# Designing a minibinder against transcription elongation factor GreA

The target is GreA from Chloroflexota, or possibly one domain of it: MGTDSKQYLTPEGRARLQDELTELTSVRRKEIAEALKRAIEEGDLSENFGYSETKRQQAMLEGRIQELQTLLANAVVLEASSSSSAGLGSTVQIQEAGQPVETYQIVGPAEASPRLGRISHESPLGHSLLGHHAGDNVEIQTPGGTRRITIISIG

The starting binder has 81 residues: SKNKEEALEYLAQFVELMDMDIKDPDFRSKSEDFLKKSQAFLDELNQYNEDDLPPEKAREVRVIKKVLEIMMGIIEFRASQ

Backbone model:
């Protein structure tokens, strides 16, 4: 028994991760190369270019690049759902009694950003919404207790 | 300066290696060649007695050595992945 490690992404999420990869590979790498070129030509290297710190920063950069390359190579892009039930890629409106309506998109963990309205299908909220329909009442177990929400719409 | 020109040639090779996919079949061999040649250049620069150089030349040599060490360290890390 093995766990497949496919990464489910919305089209927007894939684009965001691709943009980050492009930024890291073309902009950040060029920044170090230009700084080194200037140092050679001017004969002056800032103390902020300490060998150990520069090596560490570049190692972190290269690690993120490799992570993104792997994630994008294994990605399965999910189209926006037109289904009546909540799934990966669905945009849902939910409401807790006495609270304003909140809008979330259910996404994979790699593109989750609750502050920006993207929740992971693996989070307590996201997982609890999967398979439900507009009008459903859903109970969610969180570290802070049980929340009861109503699904207003699924788009 | 000849040292600056040679250092800039190694910088150009460094940039090429940074743009290569680490899974490219040629990446490891090109990285090993870069590291070998860069070490030889670093060894040549280490032959200078910097106290015997004009101040501007001594500074140039010190900076080029540091640049080579930085580039080599980064490529060694990439090649180890």
């Amino acid at each position: 028994m093995g766990t497949d490690s496919k990464q489910y992404l919305t089209p927007e999420g894939r684009a965001r991760l691709q943009d980050e990869l492009t930024e890291l590979t073309s902009v950040r790498r060029k920044e170090i190369a230009e700084a080194l070129k200037r140092a050679i030509e001017e004969g002056d290297l800032s103390e902020n270019f300490g060998y150990s710190e520069t090596k560490r920063q570049q190692a972190m950069l290269e690690g993120r690049i490799q992570e993104l390359q792997t994630l994008l190579a294994n990605a399965v892009v999910l189209e926006a759902s037109s289904s009546s039930s909540a799934g990966l890629g669905s945009t849902v409106q939910i409401q807790e009694a006495g609270q304003p309506v909140e809008t979330y998109q259910i996404v994979g963990p790699a593109e989750a950003s609750p502050r920006l309205g993207r929740i992971s299908h693996e989070s307590p909220l996201g997982h609890s919404l999967l398979g439900h329909h507009a009008g459903d009442n859903v109970e969610i177990q969180t570290p802070g207790g049980t929340r009861r929400i109503t699904i207003i719409s699924i788009g | 300066s000849k040292n600056k020109e040679e250092a800039l040639e190694y910088l150009a090779q460094f940039v090429e290696l940074m743009d290569m996919d680490i899974k490219d079949p040629d990446f490891r061999s090109k990285s090993e060649d870069f590291l070998k040649k860069s070490q030889a250049f670093l060894d040549e620069l280490n032959q200078y007695n910097e106290d015997d150089l004009p101040p501007e030349k001594a500074r140039e040599v010190r900076v080029i050595k540091k640049v080579l060490e930085i580039m080599m360290g980064i490529i060694e890390f990439r090649a180890s992945q």

The site is largely helical. The target's Leu36 and Ile40 offer a hydrophobic surface beside a loop running through Gly43, Asp44 and Leu45. Beyond its Tyr51 lies a more polar region that includes Arg29, Gln58 and Glu62. The binder meets this site mainly with its first and third helices.

All structures and outcomes here are computational predictions, untested by experiment. Each round is compared with the reference, meaning the best design so far.

## The hydrophobic surface and its neighboring loop

Round 1 puts glycine in place of Ala7 in the binder's first helix, and the predicted effect is neutral. Alanine rests against the target's Ile40, which glycine hardly reaches, and the binder's Leu11 also loses touch with that residue. These small losses seem tolerable, but the starting design remains the reference.

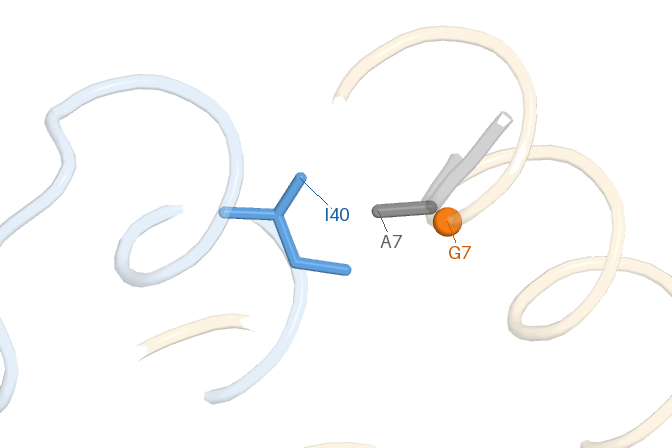
Glycine in place of Ala7 near the target's Ile40, with the old side chain gray, the new one orange and target residues blue. These views use one predicted model apiece and draw its polar contacts as dashes; only those that persist from model to model count as bonds in the text.

Round 2 combines valine in place of Leu11 with tryptophan in place of Ile70, in the third helix. The pair scores below the reference and is dropped. The shorter valine keeps the target's Leu36 and Lys37 but loses Ile40, while tryptophan adds the target's Ile32 to existing contacts with Leu36 and Tyr51. Either lost reach or added bulk could be responsible.

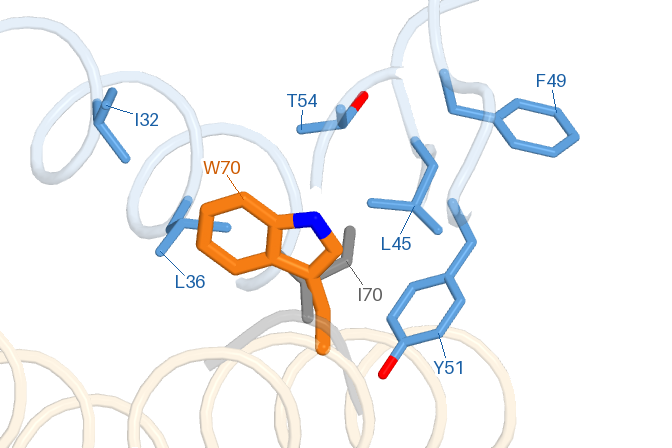
Tryptophan in place of Ile70, with the target's Ile32, Leu36 and Tyr51.

Round 3 tries threonine in place of Val63 in the third helix, which scores level with the reference and is not kept. Threonine resembles valine in shape but carries a hydroxyl. It gains a hydrogen bond to the backbone of the target's Gly43 and loses contact with Leu45, perhaps an even trade.

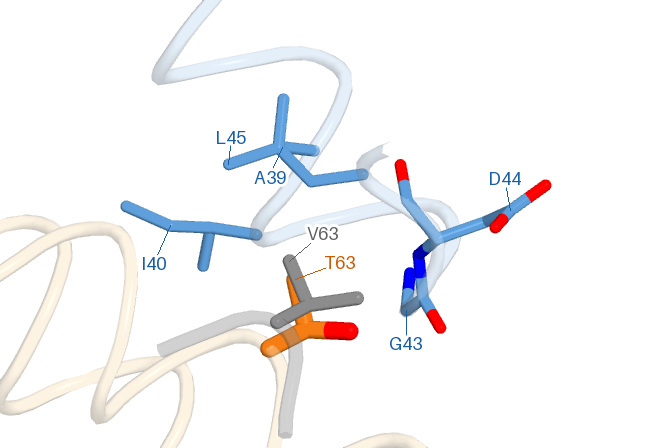
Threonine in place of Val63, with the target's Ala39, Gly43, Asp44 and Leu45.

## Along the two binding helices

In round 4, aspartate in place of Gly73 leaves the modelled interface about as good as before. Glycine in this third-helix position only grazes the target's Lys55, whereas aspartate forms a salt bridge with it and a hydrogen bond to the target's Tyr51. The cost of taking charged groups out of water may offset these bonds. Glycine stays.

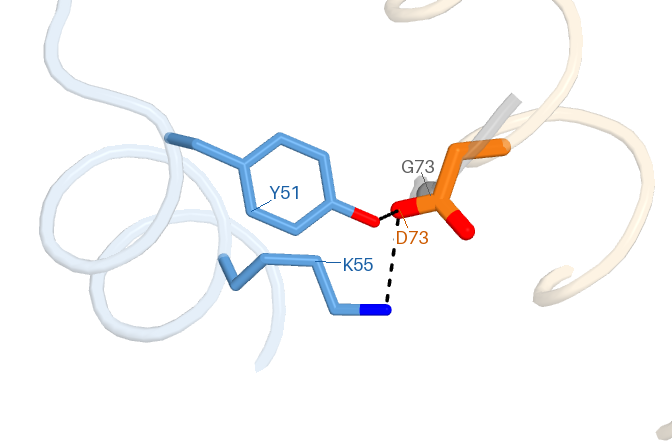
Aspartate in place of Gly73, beside the target's Tyr51 and Lys55.

Round 5 puts glutamine in place of Met18 in the first helix, with no appreciable predicted effect. Both residues lie against the target's Arg29 and hydrogen-bond to it through their backbone. The new amide finds no additional partner, and the reference stands.

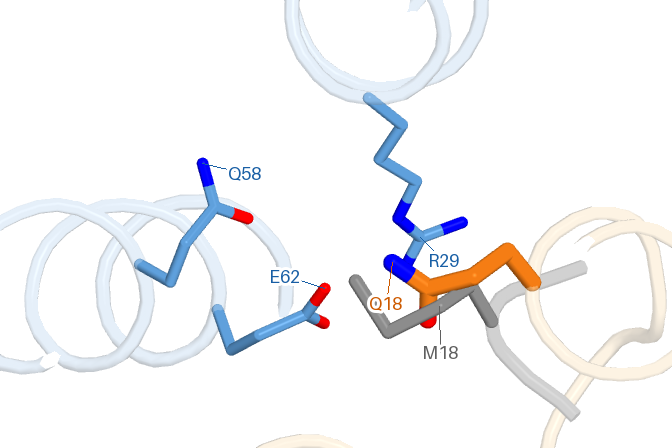
Glutamine in place of Met18, with the target's Arg29, Gln58 and Glu62.

Phenylalanine in place of Ala7, in round 6, is computed to be strongly unfavorable and is discarded. The binder can no longer be placed reliably on the target, so there are no new contacts to read. Since alanine already touches the target's Ile40 and glycine is tolerated, there is probably too little room for a ring.

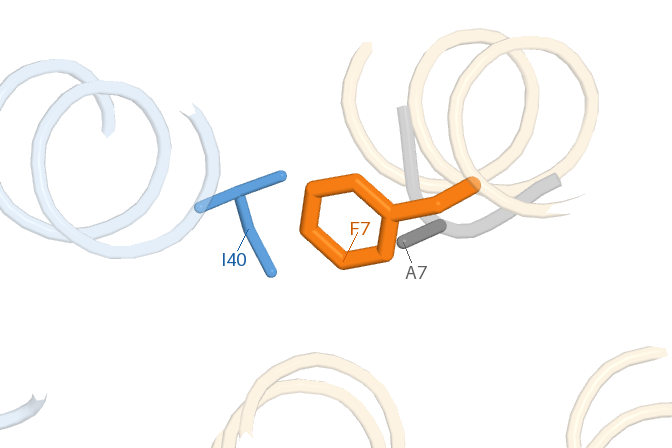
Phenylalanine in place of Ala7, with the target's Ile40.

Round 7 tests asparagine in place of Gln81 at the binder's C-terminus. The predicted effect is negligible, and glutamine remains. Both amides merely brush the target's Gln66, so shortening the side chain has little to disturb.

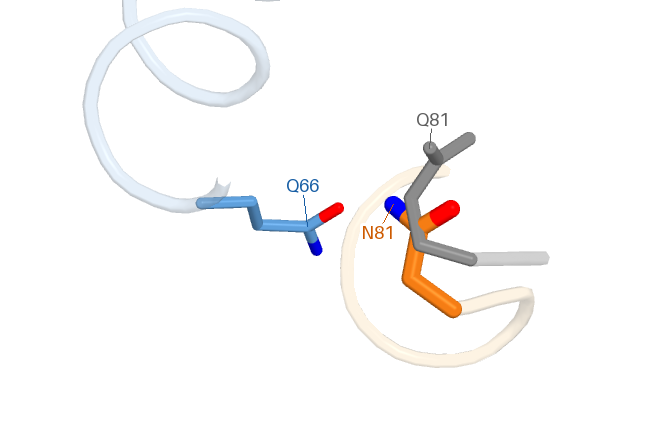
Asparagine in place of Gln81, near the target's Gln66.

With histidine in place of Gly73, round 8 scores on a par with the reference, which is retained. The ring leans on the target's Lys55, which glycine scarcely meets. As with aspartate, extra contact here brings no evident benefit.

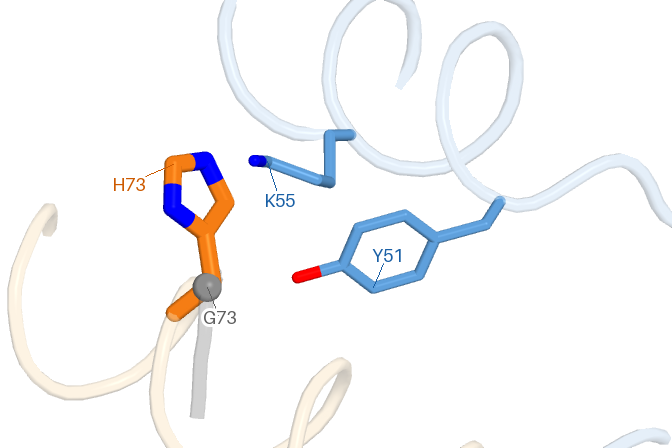
Histidine in place of Gly73, beside the target's Tyr51 and Lys55.

## The face of the third helix

Round 9 pairs threonine in place of Val63 with threonine in place of Ile74. The modelled interface improves, and both enter the reference. Thr63 keeps valine's contacts and bonds to the backbone of the target's Gly43. Where Ile74 simply touched the target's Gln58, Thr74 also hydrogen-bonds to it and reaches Glu62. Nearby, the binder's Phe77 and Arg78 lose some packing.

Because Thr63 alone is neutral, the gain appears to need Thr74, either by itself or in combination. A small hydroxyl side chain plausibly suits these polar neighbors better than isoleucine does.

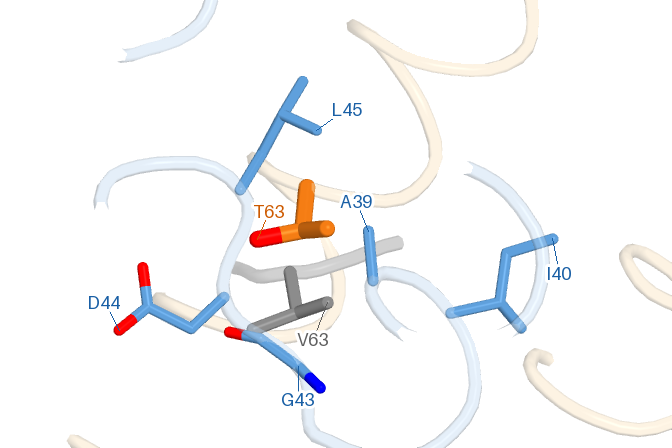
Threonine in place of Val63, beside the target's Ala39 and loop residues Gly43 to Leu45.

Serine in place of Glu60 is computed to be neutral in round 10 and is not adopted. Either residue makes only glancing contact with the target's Gly43, suggesting that this position contributes little.

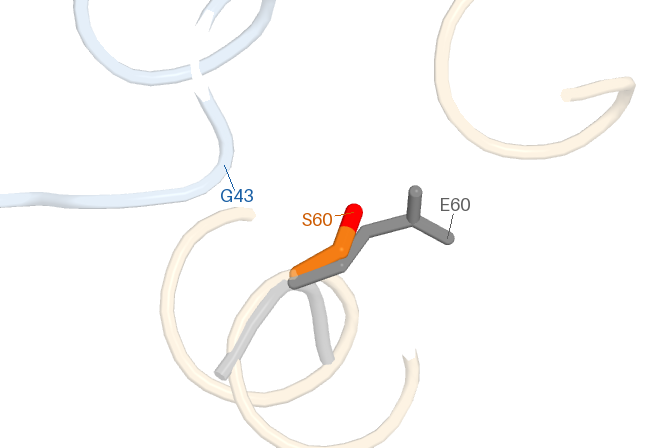
Serine in place of Glu60, near the target's Gly43.

Round 11 puts glutamine in place of the binder's Lys66. The predicted effect is positive, and the replacement is carried forward. Lysine lies against the target's Leu45 and Tyr51, while glutamine touches only Tyr51. One reading is that an uncharged polar group is easier to accommodate than a charge beside these largely nonpolar residues.

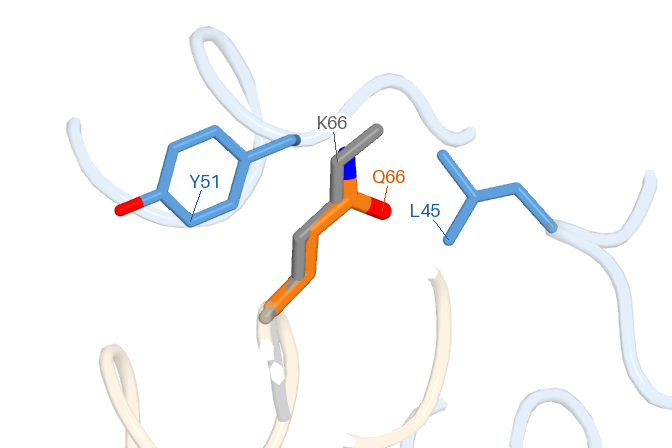
Glutamine in place of the binder's Lys66, with the target's Leu45 and Tyr51.

In round 12, isoleucine in place of the binder's new Gln66 scores far below the reference, so glutamine stays. Isoleucine touches the target's Tyr51 and regains Leu45, while the binder's Ile70 loses contact with the target's Gln58. Removing charge is evidently not enough. Isoleucine branches close to the backbone and may shift the helix in a way that flexible lysine and glutamine do not.

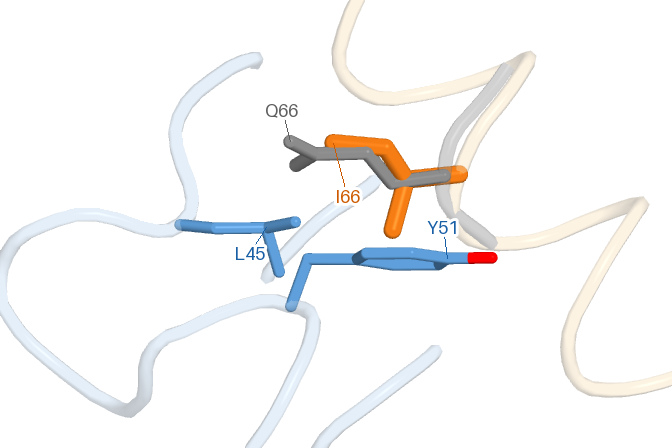
Isoleucine in place of the binder's Gln66, with the target's Leu45 and Tyr51.

## Around the target's Arg29 and Ala33

Round 13 returns to glutamine in place of Met18. This time it is computed to be favorable and joins the reference. Methionine now lies against the target's Glu62 as well as Arg29. Glutamine keeps the Arg29 packing, adds a backbone hydrogen bond to it, and donates a hydrogen bond to Glu62, which methionine's side chain cannot do.

Elsewhere, the binder's Thr63 and Arg78 gain packing against the target's Leu45 and Glu62 respectively, while Thr74 loses its bond to the target's Gln58. The bond from Gln18 to Glu62, absent in round 5, may explain the different outcome: a replacement's value can depend on the rest of the design.

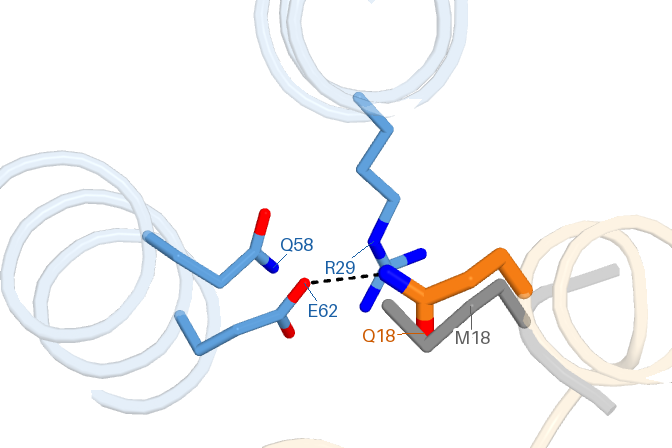
Glutamine in place of Met18, among the target's Arg29, Gln58 and Glu62.

Round 14 tries serine in place of Val15 in the first helix, and the modelled interface holds steady. Neither residue does more than skim the target's Ala33. The binder's Thr74 recovers its bond to the target's Gln58 without clear benefit, and valine is retained.

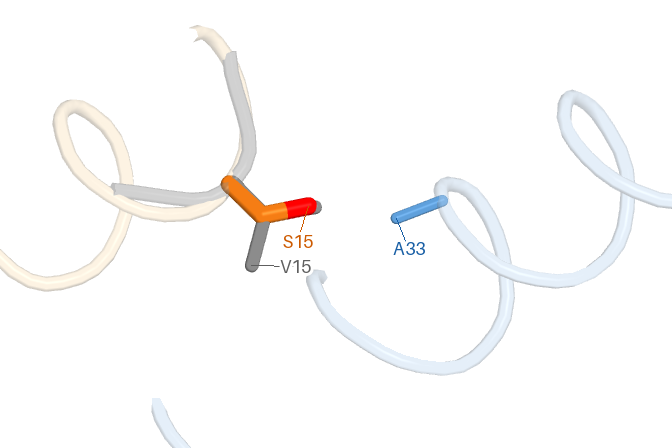
Serine in place of Val15, near the target's Ala33.

## The rim and center of the interface

Round 15 combines alanine in place of Asp26 with serine in place of Glu60. The pair scores about level, and neither is kept. Position 26, in the second helix, has no lasting target contact with either residue, and position 60 stays at the fringe of the target's Gly43.

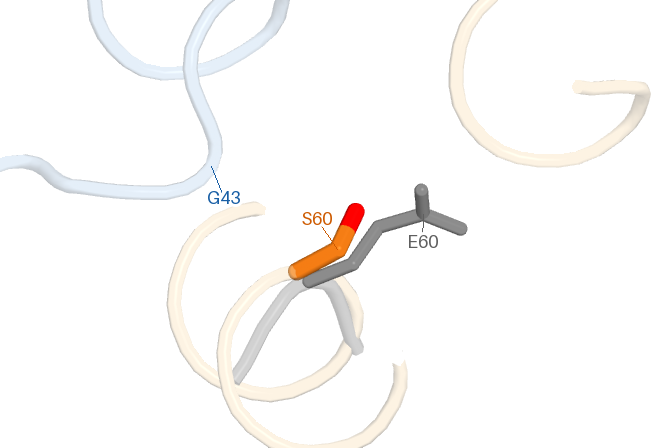
Serine in place of Glu60, with the target's Gly43.

Round 16 brings arginine in place of Phe14 and phenylalanine in place of Ile70. The modelled interface deteriorates sharply, and the reference stands. Phe14 lightly touches the target's Leu36, whereas arginine bonds to Gln58. Phe70 keeps isoleucine's partners and adds the target's Ile32. Polar contacts rearrange too: the binder's Glu69 loses its bond to the target's Tyr51, while the binder's Gln66 gains a backbone bond there and Arg78 forms a salt bridge with the target's Glu62.

These contacts do not explain so large a drop. A charge near the hydrophobic surface or crowding at position 70 could contribute, but neither replacement is tested alone.

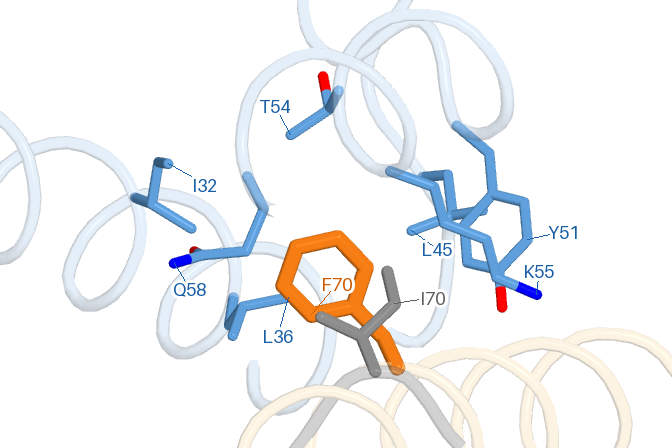
Phenylalanine in place of Ile70, with the target's Ile32, Leu36, Tyr51 and Gln58.

For lysine in place of Arg59, in round 17, the predicted effect is neutral. Arginine touches the target's Gly43 and bonds to its backbone, while lysine instead forms a salt bridge with Asp44. The binder's Thr63 also loses the target's Leu45. One polar link to the loop seems to substitute for another, and arginine stays.

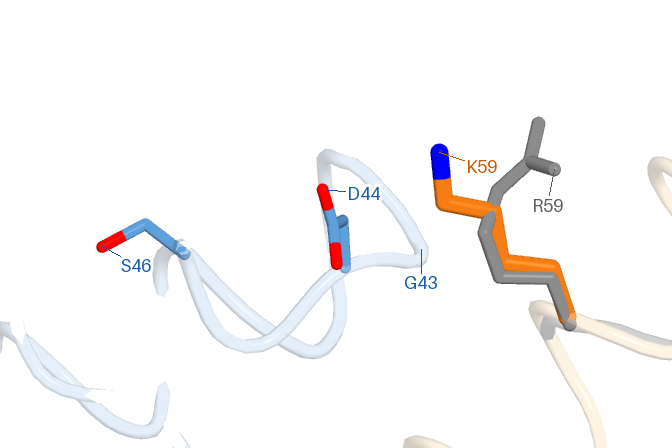
Lysine in place of Arg59, with the target's Gly43, Asp44 and Ser46.

## The whole interface

The best design is the reference from round 13: SKNKEEALEYLAQFVELQDMDIKDPDFRSKSEDFLKKSQAFLDELNQYNEDDLPPEKAREVRTIKQVLEIMMGTIEFRASQ

It carries Gln18, Thr63, Gln66 and Thr74, scores far above the starting design, and has a confidently predicted interface.

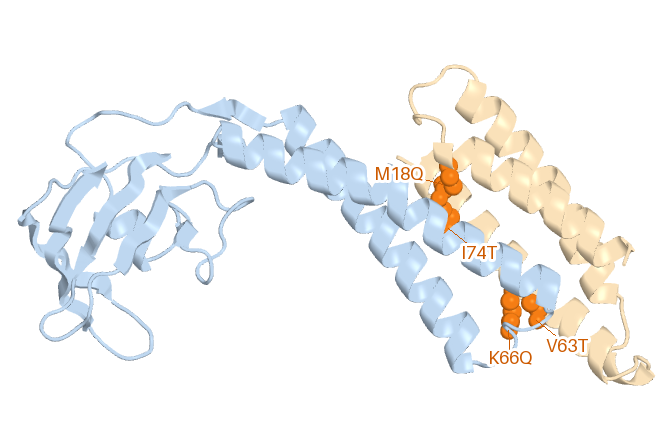
The whole complex, with the target pale blue, the binder pale orange and side chains that differ from the start as orange spheres.

The predictions favor an aliphatic center, with the binder's Ala7, Leu8, Leu11, Val67 and Ile70 covering the target's Leu36 and Ile40. Around it they favor uncharged polar side chains: Gln18 facing the target's Arg29 and Glu62, the binder's Gln66 against the target's Tyr51, and Thr74 beside the target's Gln58, tested only together with Thr63 at the loop. Either arginine or lysine serves at binder position 59.

They argue against a bulky residue at binder position 7 and isoleucine at 66. Aromatic rings at 70, valine at 11 and arginine at 14 also warrant caution, although that evidence comes only from paired replacements. The replacements tried at 15, 26, 60, 73 and 81 offer no predicted advantage.